# Mutating a minibinder against dTDP-4-dehydrorhamnose 3,5-epimerase

The target was a bacterial dTDP-4-dehydrorhamnose 3,5-epimerase.

Target sequence: MIFKEQKIKGVFLIEHEPFSDHRGKLERHFCAKEYEDAGINPRICQTNLSYNTCKGTLRGFHYQKPPNAECKTISCLKGEIYDIVVDLRGDSKTFMQWQSFTLGESQQSSLYLPGGCANAFLTIKDETVVLYYMSEFYAPDSYCGLRYDDPIFRFRWPENPAVLSEKDRNYPDFNRDGLK

Starting binder sequence: MDEYSSPEEDEENREDAQELFRGILNQVEGMSPEEEAEYKAAIRRFLEKNRPYIESGSARGTEADFFALLKELVQ

Co-folded model of the target and the binder:
């Protein structure tokens, strides 16, 4: 795998190196040794699959507070997503900044984010399947979010969300105390 | 799980805040007058919502510089 650190320190675009033959392709999505060699967290406590029926489905922004701050690896196995990562680390030179990524079948890439970053995605195609690797267990008391249209960030989405949960729609405007 | 900063880390954080300041100014330069007015209104609401945190002195290093920059933008 090829690990490309992004503008936000500790965020990586991970390019898969598929081996192809007449049957199809084989690609590595995880290697604990390659993660360690790249300086990122190889711990996996949970893997989640997200099945998104309709294009324009928004999920996020989601993160967990310390002591349950998680690292995530995000892959789009079928379809396509537009993913935004936000840096919420108060001591980071990219604090309150964000970066966007396109992930899908043709990109053959995963996105890694460290603890203290939040992510959301918007599905660009119907029947989109997203795979997460999570370094921490789900911890409801630590679980937090940002609203996709919070004006302090000026997020730029390729289209307005058509489908999102009531919880994701109604996150309050960001407050720094919510990071504690 | 905040880490205590050293003198060398404090100087690096100040340099990072200057880079952050330049980045935000460049974004504002690209805005129309209407976009800029909307952004400044959003900044004022954000600063008011976070006033207790800012006034308590809890923000430090790059975070404190970020809040100070936002205050200058909306003056």
């Amino acid at each position: 795998m090829i690990f490309k650190e992004q503008k936000i320190k500790g965020v990586f675009l991970i390019e898969h190196e598929p081996f192809s033959d007449h049957r199809g392709k084989l690609e590595r999505h995880f290697c604990a040794k390659e993660y360690e060699d790249a300086g990122i967290n190889p711990r996996i406590c949970q893997t989640n699959l997200s099945y998104n029926t309709c294009k324009g489905t928004l999920r996020g922004f989601h993160y967990q507070k310390p002591p349950n701050a998680e690292c995530k690896t995000i892959s789009c196995l079928k379809g396509e997503i537009y993913d935004i990562v936000v840096d919420l680390r108060g001591d980071s030179k990219t604090f309150m900044q964000w970066q966007s990524f396109t992930l899908g079948e043709s990109q053959q890439s995963s996105l890694y984010l460290p603890g203290g970053c939040a992510n959301a995605f918007l599905t660009i195609k119907d029947e989109t399947v997203v795979l997460y690797y999570m370094s921490e267990f789900y911890a409801p008391d630590s679980y937090c979010g940002l609203r996709y249209d919070d004006p302090i960030f000026r997020f730029r989405w390729p289209e307005n969300p058509a489908v999102l949960s009531e919880k994701d729609r109604n996150y309050p405007d960001f407050n720094r105390d919510g990071l504690k | 799980m905040d880490e205590y900063s050293s003198p060398e880390e404090d100087e690096e954080n100040r340099e990072d805040a200057q880079e952050l300041f330049r980045g935000i100014l460049n974004q504002v330069e690209g805005m129309s007058p209407e976009e800029e007015a909307e952004y400044k209104a959003a900044i004022r609401r954000f600063l008011e919502k976070n006033r207790p945190y800012i006034e308590s002195g809890s923000a430090r290093g790059t975070e404190a510089d970020f809040f100070a920059l936002l205050k200058e933008l909306v003056q």

All structures and binding effects here were predicted rather than measured, and experiments might show something different.

## Binder helices 2 and 3

With K49->Y and F66->L installed, the binder was predicted to be superior to the starting design, and it became the parent for further mutation. On helix 2, Y49 gave up the lysine's hydrogen bond to the backbone of target D173 but lay along target D173, F174 and N175, a loop that may suit a broad ring. On helix 3, L66 touched target F95 and M96 as the phenylalanine had. Neither mutation could be credited alone.

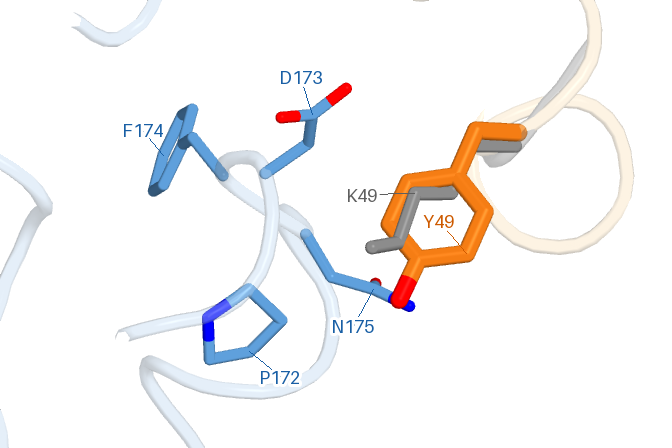
K49->Y, with the old side chain in gray, the new one in orange, and target P172, D173, F174 and N175 in blue. Here and below, any dashes link polar atoms that lie close in one sampled model; a bond that most other predictions lack is treated as absent in the text.

Predicted binding after F46->W and L66->T deteriorated sharply, and the parent was kept. Binder F46 had nestled among target M96, I152 and F174, but the variant could not be placed reliably. Tryptophan may have been too bulky, or threonine too small and polar to cover target F95 and M96.

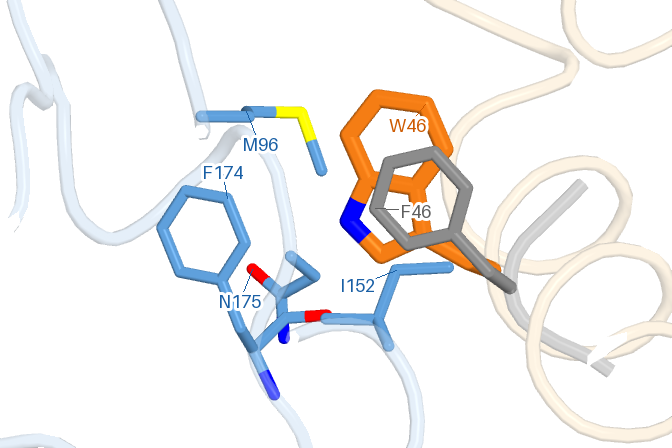
F46->W beside target M96, I152, F174 and N175.

The mutant carrying M31->Y and F46->W honestly looked like a long step backward in the predictions. Binder M31, in a loop, had rested against target R154, and no dependable complex emerged to show what tyrosine did there. Suspicion fell on the recurring W46, although it was never tested alone.

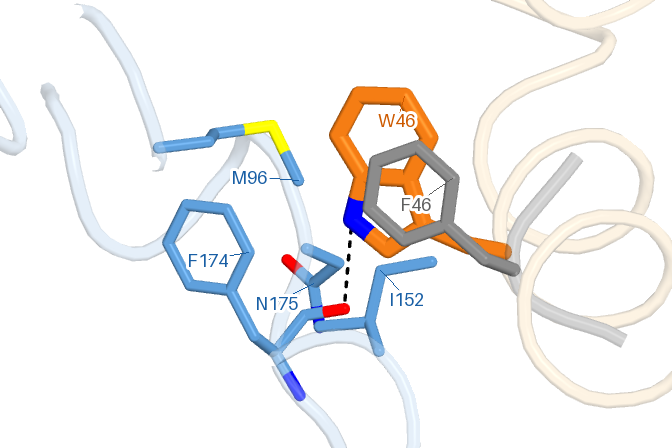
F46->W among target M96, I152, F174 and N175.

Consider R60->E with F67->I, which worsened modelled binding. Binder loop residue R60 had only grazed target G90, while F67 on helix 3 had leaned on target F95. Neither replacement kept a stable contact. Losing the aromatic pairing seemed the likelier cost, though the charge reversal could also have mattered.

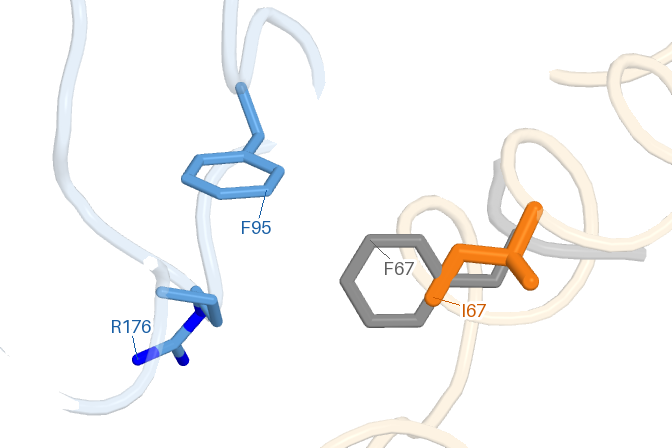
F67->I near target F95 and R176.

When the parent was mutated by E63->S, it was expected to bind far less strongly. Binder E63 had lain against target G90 and F95 and formed a salt bridge with target R176. The variant had no trustworthy placement, plausibly because serine offers neither the reach nor the charge to engage that arginine.

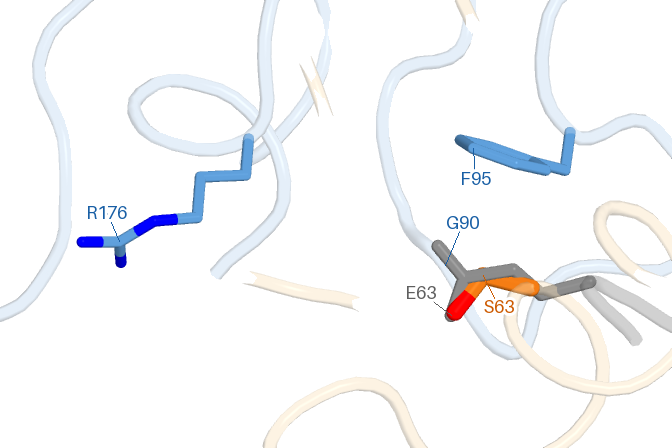
E63->S beside target G90, F95 and R176.

For the F46->R variant, the computed verdict was strongly detrimental. No convincing binding mode remained. Arginine presumably brought an unpaired charge into the greasy patch of target M96, I152 and F174, which the phenyl ring had covered.

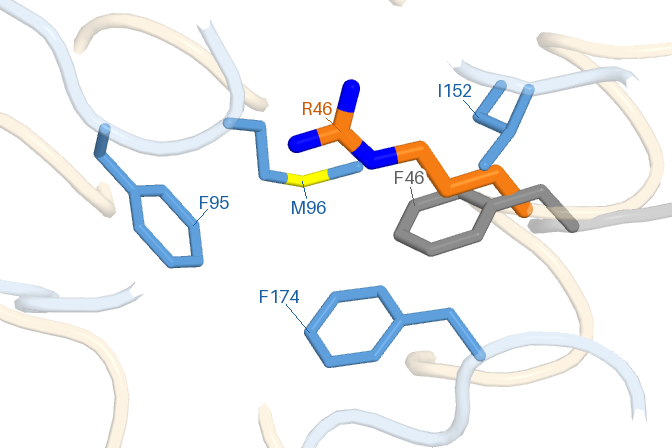
F46->R, with the variant laid onto the parent's pose, near target F95, M96, I152 and F174.

With Y39->F and E63->N installed, the binder was predicted to be greatly inferior. Its position on the target became uncertain. Binder Y39, which had touched target R154, lost only a hydroxyl, whereas position 63 again lost its charge. Given the serine result, the missing salt bridge to target R176 was the more probable cause.

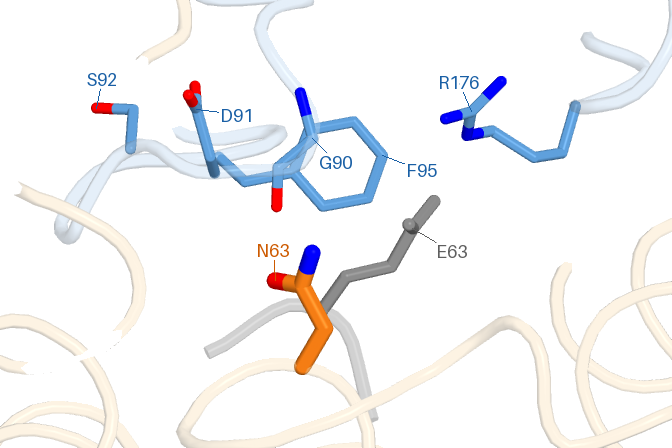
E63->N, with the variant overlaid on the parent's pose, near target G90, F95 and R176.

## The rim of the interface

Predicted binding after D65->Y improved, and this variant became the parent. Neither side chain at this helix 3 position made steady contact with the target. Elsewhere, binder L20 gained contact with target K93 and F95, and binder Q27 with target Q97, while binder D16 and T62 let go of target K93. The benefit was probably indirect, and the contacts did not settle its cause.

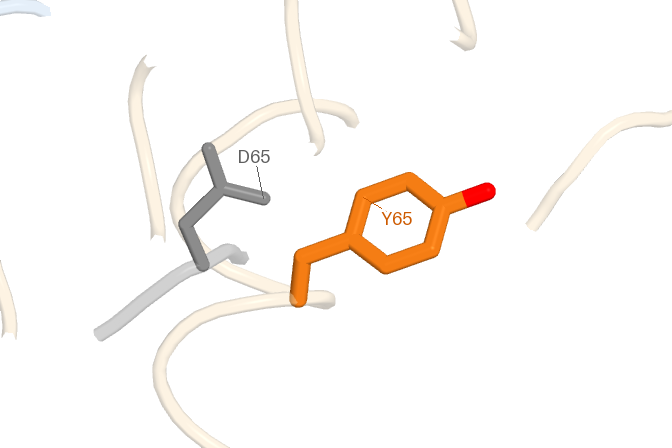
D65->Y, with no target residue close enough to be drawn.

The M31->R mutant looked like a step backward in modelled binding. Where the neutral methionine had rested on target R154, arginine placed a positive charge near target R154 and R156. Binder E35 also lost its salt bridge to target R154. Repulsion between like charges was the natural reading.

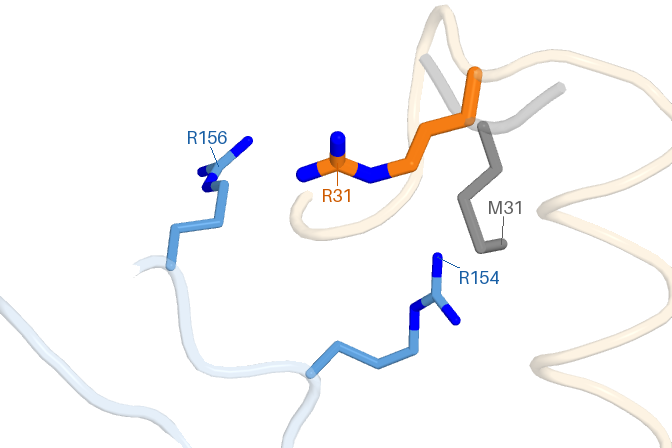
M31->R beside target R154 and R156.

## Binder helices 1 and 2

Consider L20->E with Y53->L, which greatly worsened predicted binding. On helix 1, L20 had covered target K93, T94 and F95, and on helix 2, Y53 had both touched and hydrogen-bonded to target R176. The variant found no reliable fit. Glutamate is a poor substitute for a nonpolar contact, and a leucine side chain cannot hydrogen-bond, so either could have hurt.

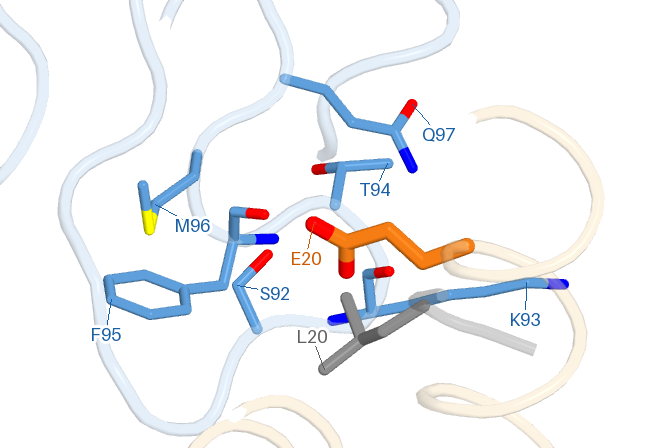
L20->E along the target stretch from S92 to Q97.

When the parent was mutated by F46->D and N50->E, it was expected to bind much less strongly. The modelled complex was too uncertain to read. Aspartate probably suited the hydrophobic patch no better than arginine had. Binder N50 had hydrogen-bonded to the backbone of target F174 and R176, and glutamate lacks its amide donor.

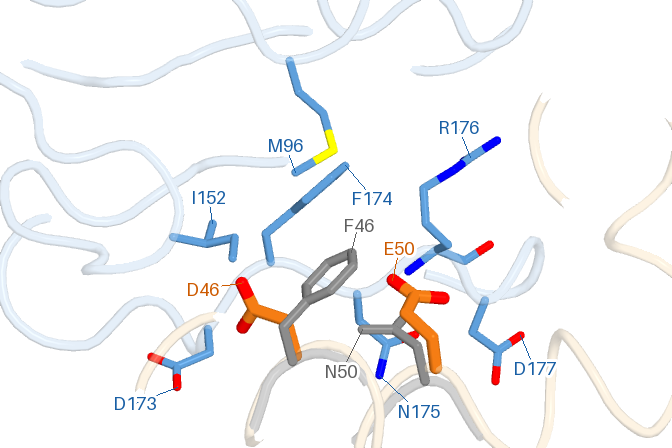
F46->D and N50->E, with the variant laid onto the parent's pose, near target M96, I152, F174 and R176.

For the variant with L20->Y and A42->V, the computed verdict was detrimental. Binder Y20 left target K93, T94 and F95 to touch target Q97 and hydrogen-bond to the backbone of target M96. Binder V42 kept alanine's contact with target P151 and added target I152. Meanwhile binder Q27 moved from target Q97 and W98 to R154, suggesting that the larger side chains had shifted the fit.

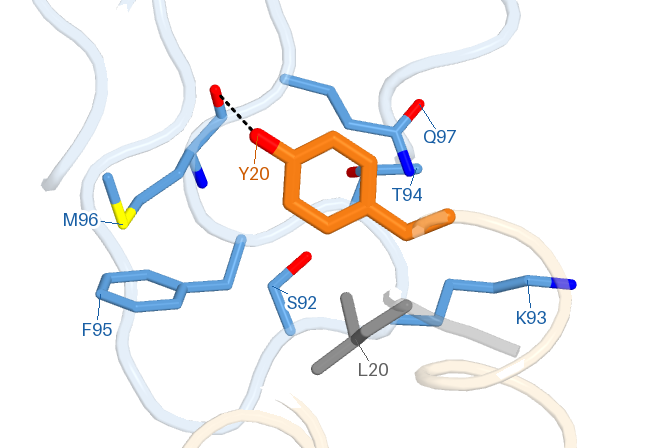
L20->Y beside target K93, T94, F95, M96 and Q97.

With I43->L installed, the binder was predicted to be inferior. Both isomers touched target I152, but binder N50 stopped packing against target N175, and binder E63 against target F95. Moving the side chain's branch point may have altered how the helices were seated.

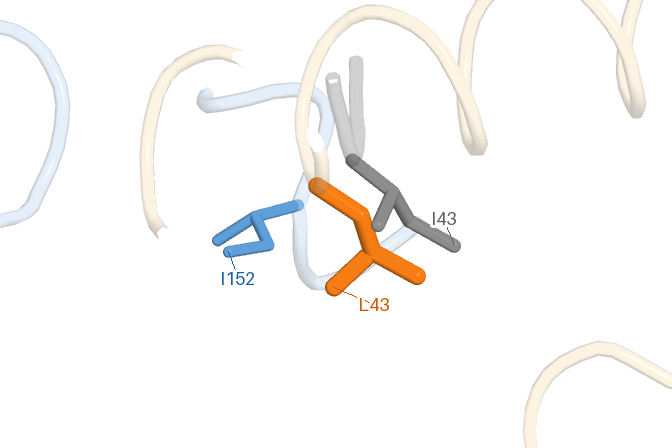
I43->L next to target I152.

## The target loops around F174 and K93

Predicted binding after Y49->A and L66->F improved, making this variant the parent. Binder A49 traded the ring's contacts with target D173 and N175 for a hydrogen bond from its own backbone to N175. The restored binder F66 touched target F95, as leucine had, and binder E63 regained a backbone hydrogen bond with target G90. That bond had vanished when L66 arrived, so phenylalanine may have seated helix 3 better.

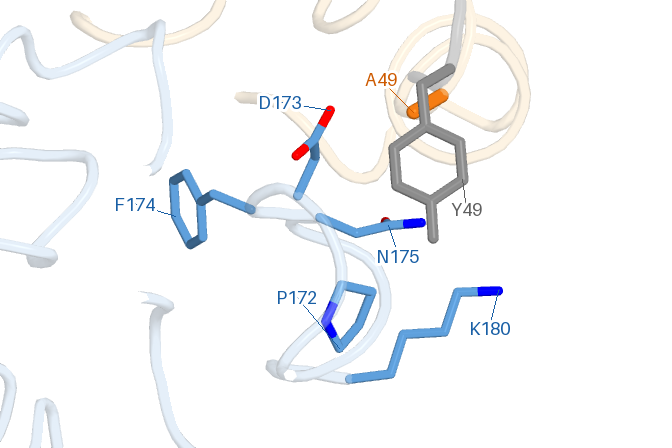
Y49->A near target D173, F174 and N175.

The mutant carrying A49->Y and T62->I looked like an improvement in the predictions, and it became the parent. Binder Y49 again spread over target D173, F174 and N175. On helix 3, T62 had only brushed target G90, D91 and S92, whereas I62 settled against the latter two. Fuller coverage of either loop could have explained the gain.

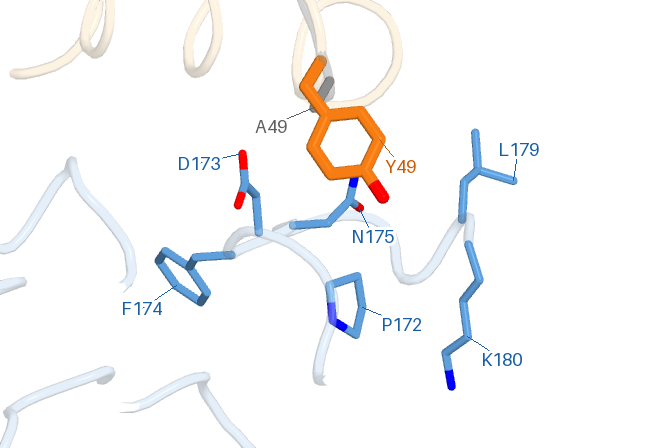
A49->Y alongside target D173, F174 and N175.

Consider Y49->R with S56->A, which worsened modelled binding. Binder R49 formed a salt bridge with target D173 and a hydrogen bond to the backbone of target F174, but lacked the ring's packing against F174 and N175. Binder N50 lost its own bond to target F174, and binder I62 left target D91 and S92. Position 56 made no lasting contact either way, so the new polar contacts seemingly did not repay what they displaced.

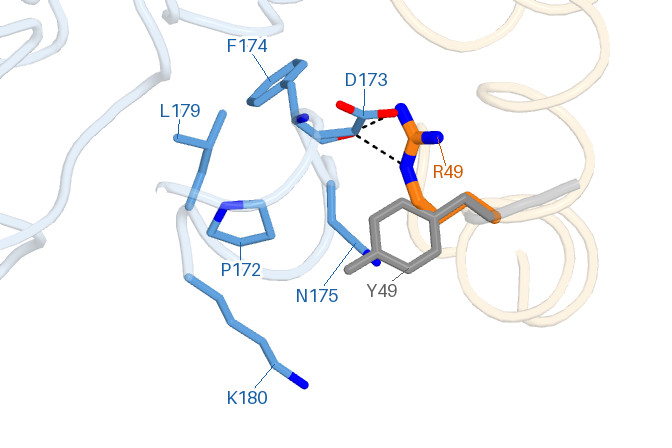
Y49->R beside target D173, F174 and N175.

When the parent was mutated by L20->E alone, it was expected to bind far less strongly. Leucine had lain against target K93, T94 and Q97, while glutamate abandoned them for a salt bridge with target K7. Binder F67 also lost contact with target F95. An ion pair apparently could not replace the nonpolar cover.

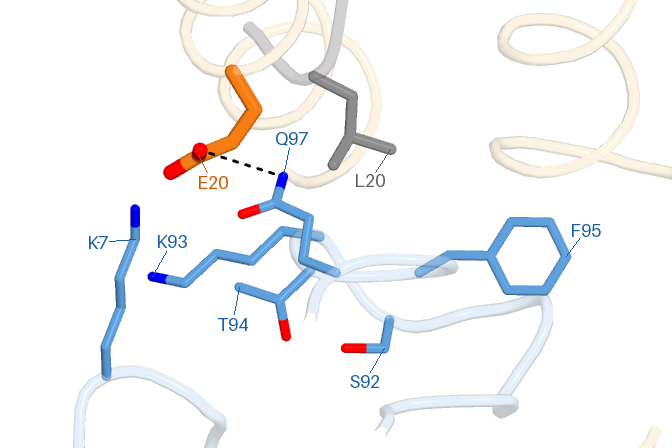
L20->E near target K7, K93, T94 and Q97.

For the variant with S5->L and Y49->A, the computed verdict was strongly detrimental. Binder loop position 5 had no stable target contact before or after, and A49 merely skimmed target N175. The hydrogen bonds from binder N50 to target F174 and from binder E63 to target G90 disappeared. Alanine had earlier been part of a gain, so the return of F66 may have masked its cost then, though a dependence on I62 or an indirect effect of L5 remained possible.

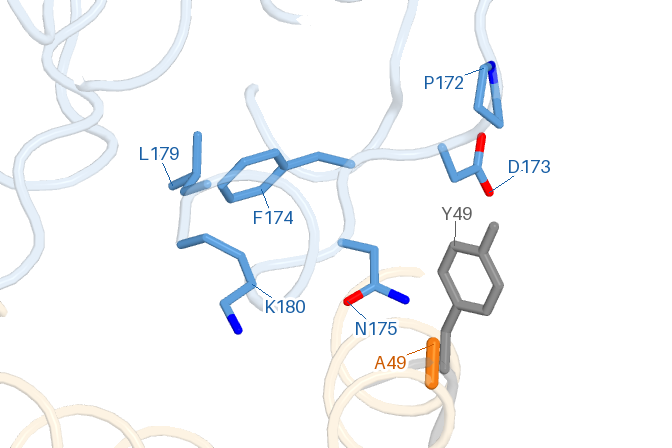
Y49->A beside target P172, D173, F174 and N175.

## The whole interface

The best design was the parent produced by A49->Y and T62->I. It differed from the start by K49->Y, T62->I and D65->Y, and it was predicted to bind far better, with a confidently modelled interface.

Final binder sequence: MDEYSSPEEDEENREDAQELFRGILNQVEGMSPEEEAEYKAAIRRFLEYNRPYIESGSARGIEAYFFALLKELVQ

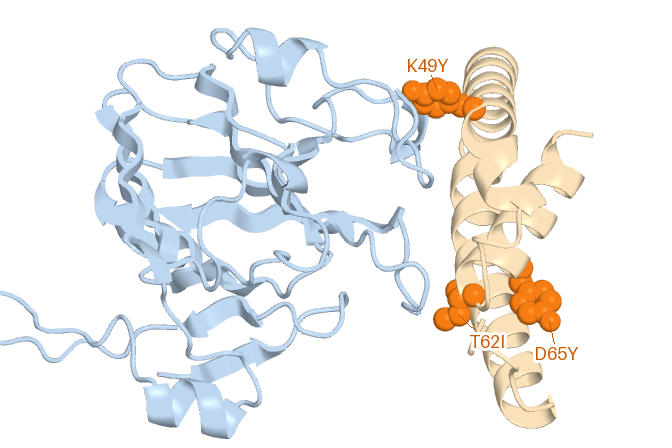
The final complex, with the target in pale blue, the binder in pale orange, and the changed side chains Y49, I62 and Y65 as orange spheres.

The predictions favored a binder anchored by phenylalanine at position 46 against target M96, I152 and F174, glutamate at 63 paired with target R176, and leucine at 20 over target K93, T94 and Q97. Single mutations also supported isoleucine over leucine at 43, methionine over arginine at 31, and tyrosine over aspartate at 65, away from direct contact.

Paired mutations gave less certain support to binder Y49, N50 and Y53 along the target loop from D173 to D177, binder I62 against target D91 and S92, and the aromatic binder residues F66 and F67 around target F95.

The predictions disfavored charge at binder positions 20 and 46, a shorter neutral side chain at 63, positive charge beside target R154 and R156, and probably extra bulk at 46. Variants that gained a salt bridge while giving up close packing were predicted to bind less well.